Minibinder replacements along a strand of an OmpA family protein

A phenylalanine on an extended strand was the lone aromatic residue in the site studied here, which lay near the N terminus of an OmpA family protein from Nocardiopsaceae. The binder was a 65-residue miniprotein. All structures were computed, and the effect of each replacement was judged from the predicted interface rather than measured.

Target sequence: MDTPTSEPRVLDLRAFQDDMDGNSSRTESAEETSIMLSSDVLFGLNEATLTEAAEEALRNVAEEINSSSGTTIQVNGYTDDTGSDSINNPLSQKRAEAVASRLEELVTRDGITFEVSGHGSADPVGDNSTEEGRAKNRRVTVTFTK

Starting binder sequence: SKLRYRYELEIEFKGKNYLLEIILEDNGFVLTPIYDDKGEKIEKMDEEDAELLFEAAKKAIEKLQ

Folding the sequences together gives this model.
């Protein structure tokens, strides 16, 4: 009989590849890949039009999607807590839509559905009382099954 | 730009679950605090137990390569 306490047993492993400049982060678990892209890189201030700087990042995301098995791609937009919900909610939605629209053009797999949502200032990942934290919150995430 | 590699692990050992965060630097893995399954930092741990947890984490990470 194995003694389950005699050796450590790894139950879960998540790997992160974080850009040191804060522009992106990639998280990989057993079932999903999630890519966070800084809205400051993707868009101009208070805009939902993709910049030229966004193109390389989105091509890399599309390549990951092409190599994946998932058929539903979740694209979620977020803001920091500055500004009102009446501005942040539509902005985050339009930003997520812009990212999803460009990814749809770049992805070469058939049968993919994009689920697109804007969340405004909900679900912060950084401290909104600091500019560093607010920058982390201004993001679009793309999540799909490996 | 430059990438930072970071790993989060859940490891069962002696009937308890532990949470580890491992950061890979140029010199290898950086020791970080170990947390229990309630998210509380474990201030002092048997050094042999901590070494076994770290080695299991390192081995699992190396298998990703």
């Amino acid at each position: 009989m194995d003694t389950p306490t005699s050796e450590p047993r790894v139950l879960d492993l998540r790997a992160f590849q974080d850009d040191m400049d804060g522009n992106s982060s990639r998280t990989e678990s057993a079932e999903e890949t999630s890519i966070m892209l800084s809205s400051d890189v993707l868009f101009g201030l208070n805009e939902a039009t993709l910049t030229e700087a966004a193109e390389e990042a989105l091509r890399n995301v599309a390549e990951e999607i092409n190599s994946s098995s998932g058929t539903t791609i979740q694209v979620n937009g977020y803001t920091d807590d500055t500004g009102s919900d009446s501005i942040n909610n539509p902005l985050s939605q339009k930003r997520a839509e812009a990212v999803a629209s460009r990814l749809e053009e770049l992805v070469t797999r058939d049968g993919i559905t994009f689920e697109v949502s804007g969340h405004g200032s909900a679900d912060p990942v950084g401290d909104n009382s600091t500019e560093e934290g607010r920058a982390k919150n201004r993001r679009v995430t793309v999540t799909f099954t490996k | 730009s430059k990438l930072r590699y970071r790993y989060e692990l859940e490891i069962e050992f002696k009937g308890k679950n532990y949470l580890l965060e491992i950061i890979l630097e140029d010199n290898g893995f950086v020791l970080t605090p170990i947390y229990d399954d309630k998210g509380e930092k474990i201030e002092k741990m048997d050094e042999e137990d901590a070494e076994l947890l770290f080695e299991a984490a390192k081995k699992a990470i190396e298998k990703l390569q």

In the starting model, the binder's first strand ran antiparallel to the target, with backbone hydrogen bonds reaching from target Arg9 past the aromatic Phe16 to Met20. The binder's helix lay against target Pro8, Val10 and Leu13. Each mutant was made from the current lead, the best binder up to that point, and compared with it.

Y7Q+E8W ranked far worse than the starting design. In the binder's first strand, Tyr7 had rested on target Leu13 and Ala15, while Glu8 had paired with the backbone of target Arg14 and lain against Phe16. The mutant could not be placed reliably on the target, and the effects of the two replacements could not be separated.

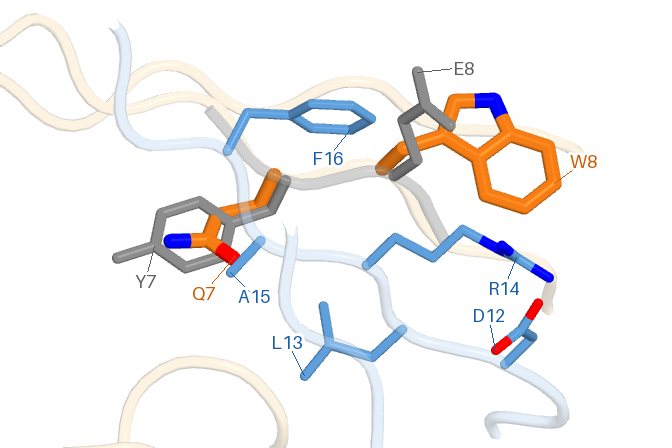
Y7Q+E8W beside target Leu13, Arg14, Ala15 and Phe16, with old side chains in gray, new ones in orange and target residues in blue. Only one of the repeated predictions is pictured each time, with dashes for its possible hydrogen bonds; a bond that most other predictions lack is treated as absent in the text.

E10L came out about level and was not kept. Like the glutamate, binder Leu10 hydrogen-bonded to the backbone of target Leu11 and Asp12 and leaned on Leu11. Main-chain bonds need no particular side chain, which may explain the tolerance.

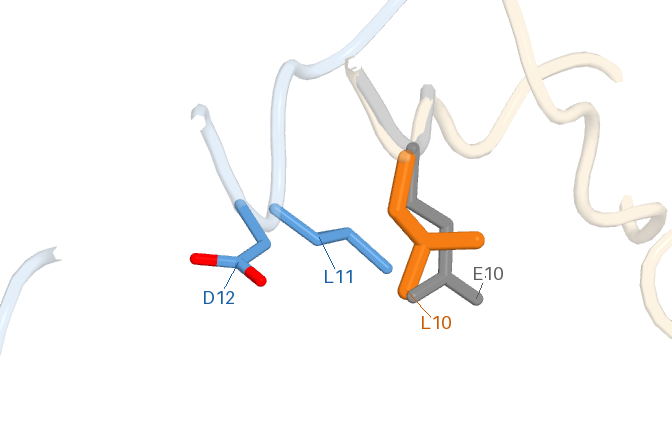
E10L with target Leu11 and Asp12.

L3N+E12W came out behind in the prediction. At one end of the binder strand, Asn3 met target Gln17 and Asp18, whereas the leucine had met Asp19. Near the other end, Trp12 kept the backbone bond to target Arg9 and the contact with Leu11, but its neutral ring could not form the glutamate's salt bridge to Arg9. Either change could have been costly.

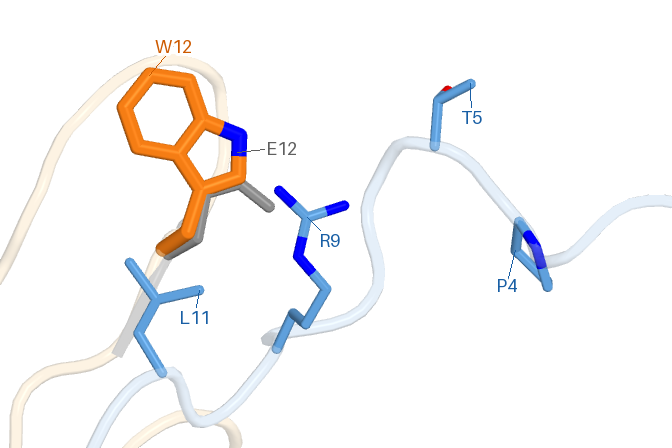
E12W with target Pro4, Thr5, Arg9 and Leu11.

L3R ranked worse. Binder Arg3 also shifted from target Asp19 to Gln17 and Asp18, and binder Leu9 lost touch with target Val10. The arginine formed no salt bridge despite the nearby aspartates, suggesting that a nonpolar side chain served this position better than a complementary charge.

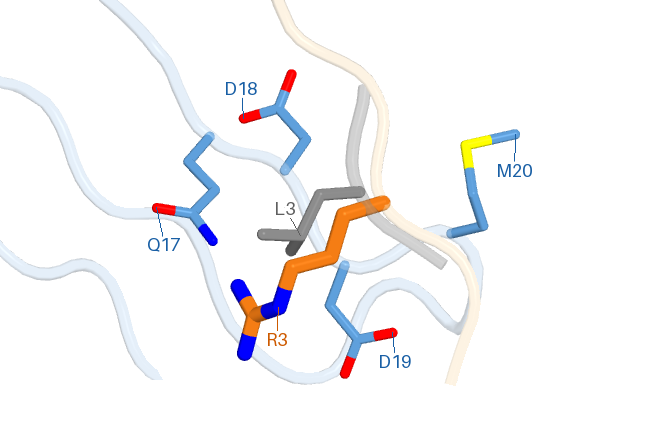
L3R with target Gln17, Asp18, Asp19 and Met20.

R6F+Y7R+L52Y fell far behind the current lead. It removed binder Arg6, which had lain on target Phe16 and formed a salt bridge with Asp18. It also put a charge where binder Tyr7 had met the nonpolar target Leu13 and Ala15, and enlarged helix residue Leu52 beside target Pro8. No dependable model emerged to show which mattered most.

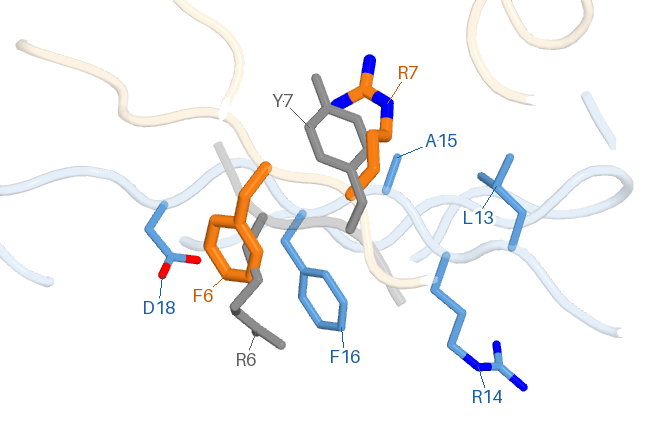
R6F+Y7R with target Leu13, Ala15, Phe16 and Asp18.

S1R+Y7V ranked worse. Binder Ser1 had hydrogen-bonded to target Asp21, whereas Arg1 found no lasting partner. Binder Val7 still reached target Leu13 and Ala15, though with a smaller side chain than tyrosine. The lost terminal bond, the missing ring or both may have been responsible.

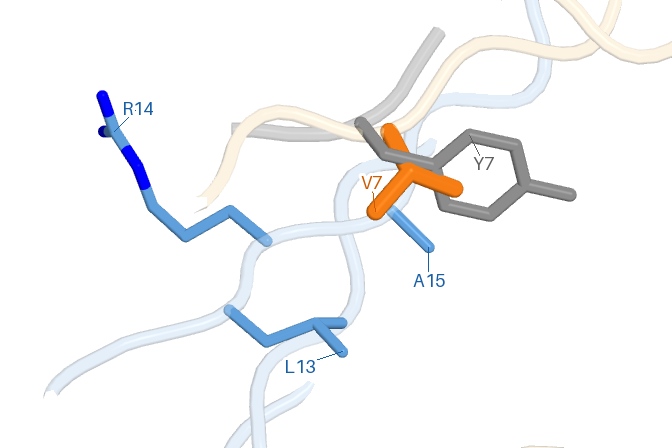
Y7V with target Leu13, Arg14 and Ala15.

L3E+L9M+A60V came out far behind, with no trustworthy arrangement of the two chains. Binder Leu3 had touched target Asp19, where a glutamate might be repelled. Binder Leu9 in the strand and Ala60 in the helix had both met target Val10, so a longer or bulkier side chain might have crowded that spot. Neither explanation was tested separately.

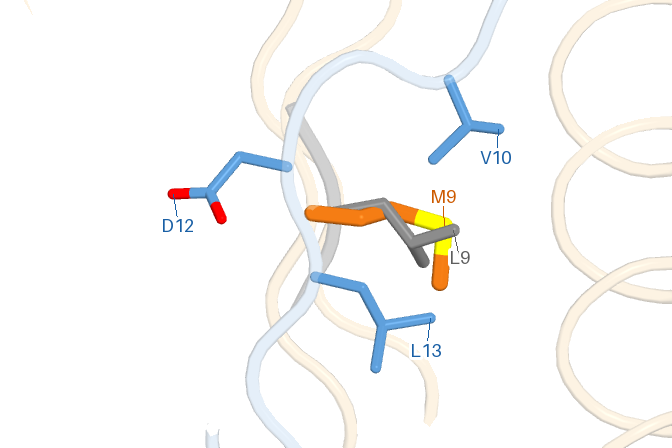
L9M with target Val10, Asp12 and Leu13.

R4H left the ranking essentially unchanged and was not carried forward. Binder His4 retained the backbone bond to target Asp18 but gave up the arginine's contact with Met20. Further along, binder Leu9 and Ile11 lost contact with target Val10 and Arg9, respectively. These contacts appeared dispensable.

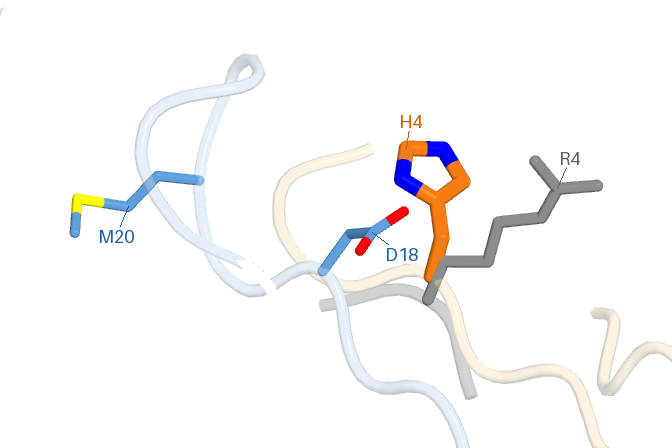
R4H with target Asp18 and Met20.

R6K ranked worse. Binder Lys6 still paired with and lay against target Phe16, but the salt bridge to Asp18 disappeared. Binder Leu9 and Ile11 lost the same contacts as in R4H, where that had been harmless, so the bridge was the likelier cause. Arginine's longer reach and flat guanidinium group probably engaged the carboxylate in a way that lysine's amine could not.

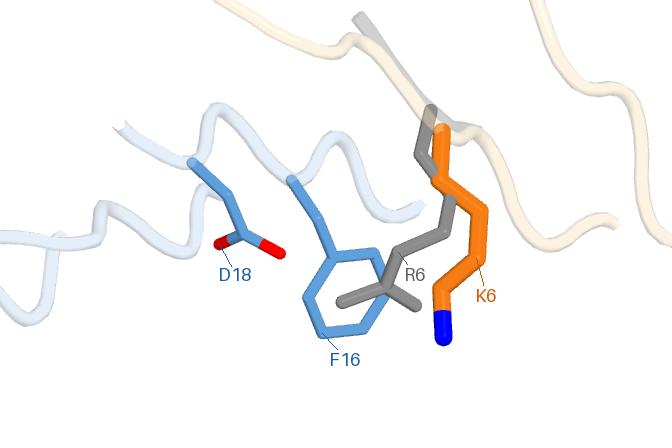
R6K with target Phe16 and Asp18.

Y5T+L9M finished behind the current lead. Binder Tyr5 had rested against target Gln17, while the short threonine only grazed Phe16 and Gln17. Binder Met9 kept the leucine's contact with target Leu13 but not with Val10. Thinner packing along the strand was a plausible cause, though neither replacement could be singled out.

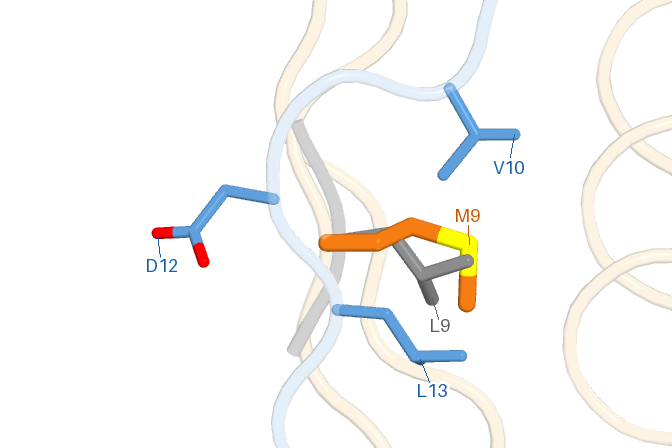
L9M beside target Val10, Asp12 and Leu13.

R6I ranked far worse, and its position on the target was uncertain. Isoleucine generally suits strands, but it could not reproduce the salt bridge from binder Arg6 to target Asp18 and might have covered Phe16 less well. Together with R6K, this suggested that both charge and shape mattered here.

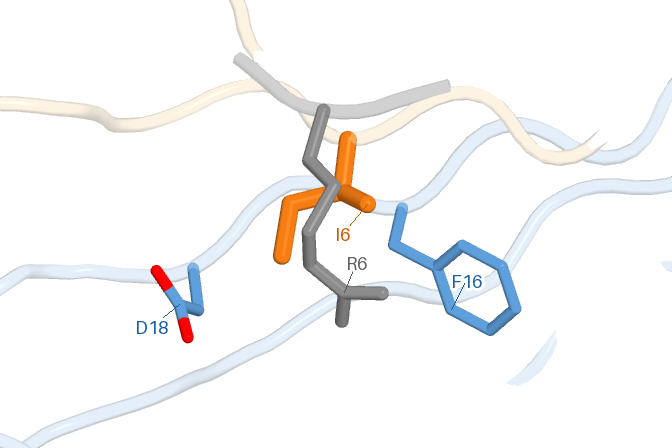
R6I with target Phe16 and Asp18.

L9W put the design far behind in the prediction. Binder Leu9 had sat against target Val10 and Leu13, which the binder's helix also touched. The mutant gave no reliable complex to inspect, but the large indole probably did not fit this shared space.

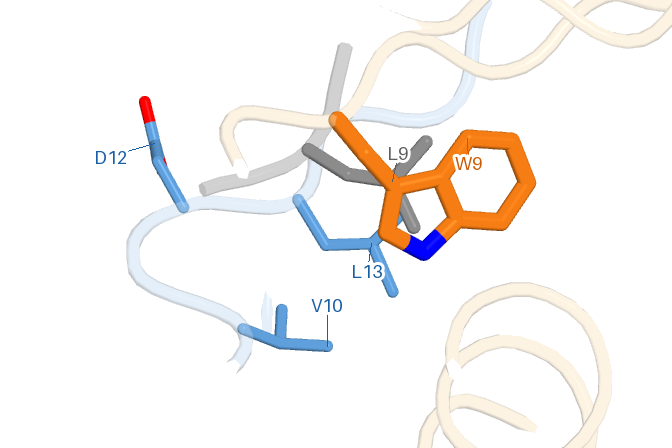
L9W with target Val10, Asp12 and Leu13.

K2R+L9A ranked better and replaced the starting design as the current lead. In the binder's N-terminal loop, Arg2 kept the lysine's backbone bond and packing with target Met20. Binder Ala9 only brushed target Asp12 and Leu13, and that leucine now met Ile61 of the binder's helix while losing Tyr7. A small residue at position 9 may have let the helix settle closer, consistent with the methionine and tryptophan mutants, although a contribution from K2R could not be excluded.

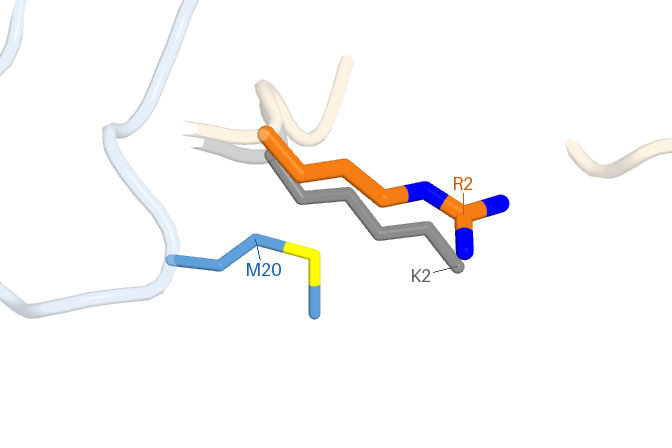
K2R with target Met20.

L3I+E10S+L64F came out ahead, and all three replacements were carried forward. In the preceding lead, binder Leu3 had only skimmed the target, whereas Ile3, whose branched side chain favors strands, sat against target Gln17, Asp18 and Asp19. Binder Ser10 kept the backbone pairing but no longer leaned on target Leu11. Near the helix end, Phe64 retained the leucine's contact with target Leu13 and extended to Ala15, Glu28 and Ser29. The broader packing offered a likely explanation, but the credit could not be divided.

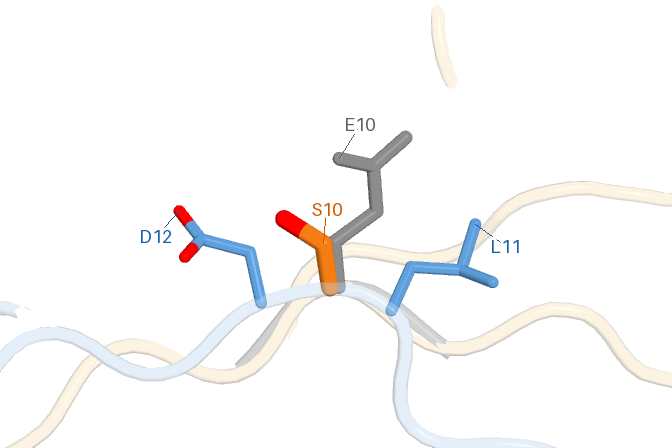
E10S with target Leu11 and Asp12.

I61Y ranked worse than this new lead. Binder Ile61 had pressed against target Leu13 from the helix, and the tyrosine made only glancing contact there. Its longer, flat side chain apparently fitted less well than a compact aliphatic one.

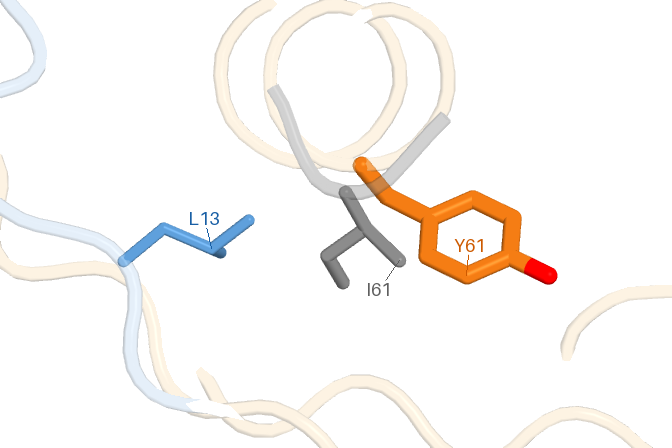
I61Y with target Leu13.

P33N moved ahead in the prediction and became the current lead. Neither proline nor asparagine at this position in the binder's third strand made lasting contact with the target, although binder Ser10 gained packing against target Asp12. The contacts did not clearly explain the gain. Proline lacks a backbone amide hydrogen, so replacing it may have regularized the binder's own sheet.

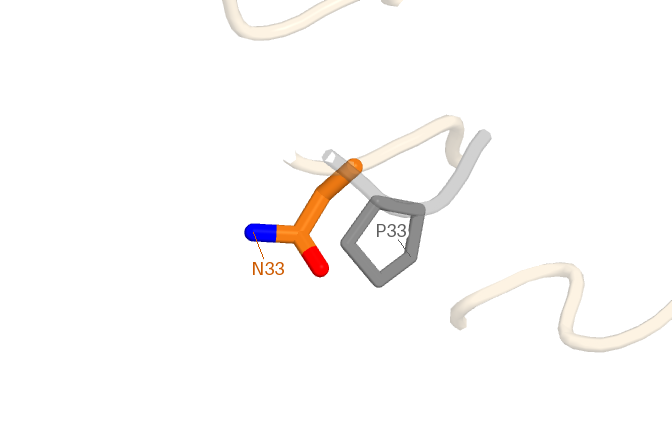
P33N, with no target residue near enough to be drawn.

S10L+N27D ranked about the same and was not adopted. Binder Leu10 preserved the backbone bonds to target Leu11 and Asp12 and added packing on Leu11, while binder loop position 27 stayed free of the target with either residue. As with E10L, a leucine at position 10 brought no evident advantage.

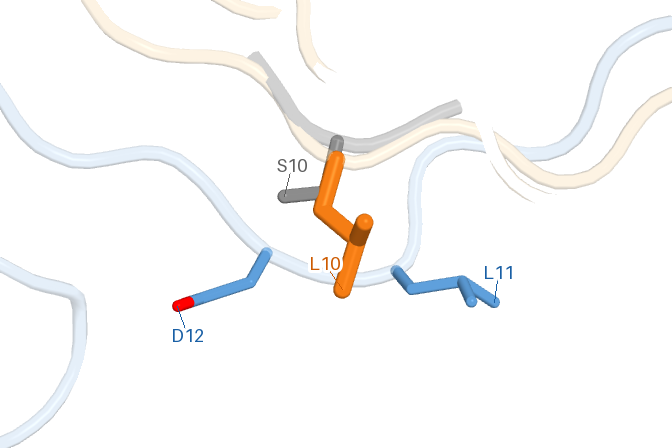
S10L with target Leu11 and Asp12.

The best design overall carried K2R+L3I+L9A+E10S+P33N+L64F. It ranked far better than the start, and its interface was predicted with confidence.

Final binder sequence: SRIRYRYEASIEFKGKNYLLEIILEDNGFVLTNIYDDKGEKIEKMDEEDAELLFEAAKKAIEKFQ

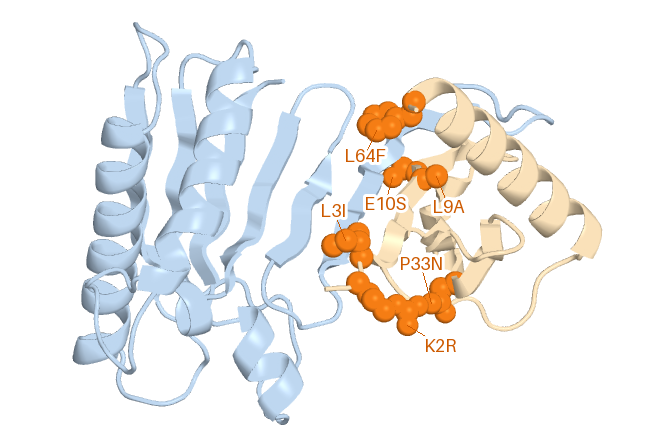
The whole final complex, with the target in pale blue, the binder in pale orange and side chains that differ from the start as orange spheres.

For this target, the predictions favored a binder strand whose even-numbered residues from 2 to 12 paired with the target backbone between Met20 and Arg9. The clearest side-chain preference was for arginine at binder position 6, lying on target Phe16 and bridging to Asp18, where lysine ranked worse and isoleucine far worse. Binder positions 4 and 10 were more forgiving. The best design had isoleucine at 3 and kept Ser1, Tyr5, Tyr7 and Glu12, although the evidence for each came only from combined replacements.

The predictions also favored close nonpolar cover for target Pro8, Val10 and Leu13, supplied by binder Ile11, Phe13 and the helix. The best arrangement combined a small residue at binder position 9, a compact aliphatic one at 61 and an aromatic ring at 64, with asparagine in place of proline at 33 in the supporting sheet. The rankings argued against bulk at 9, tyrosine at 61 and arginine at 3, and more tentatively against other polar residues at 3 or the loss of the ring at 7.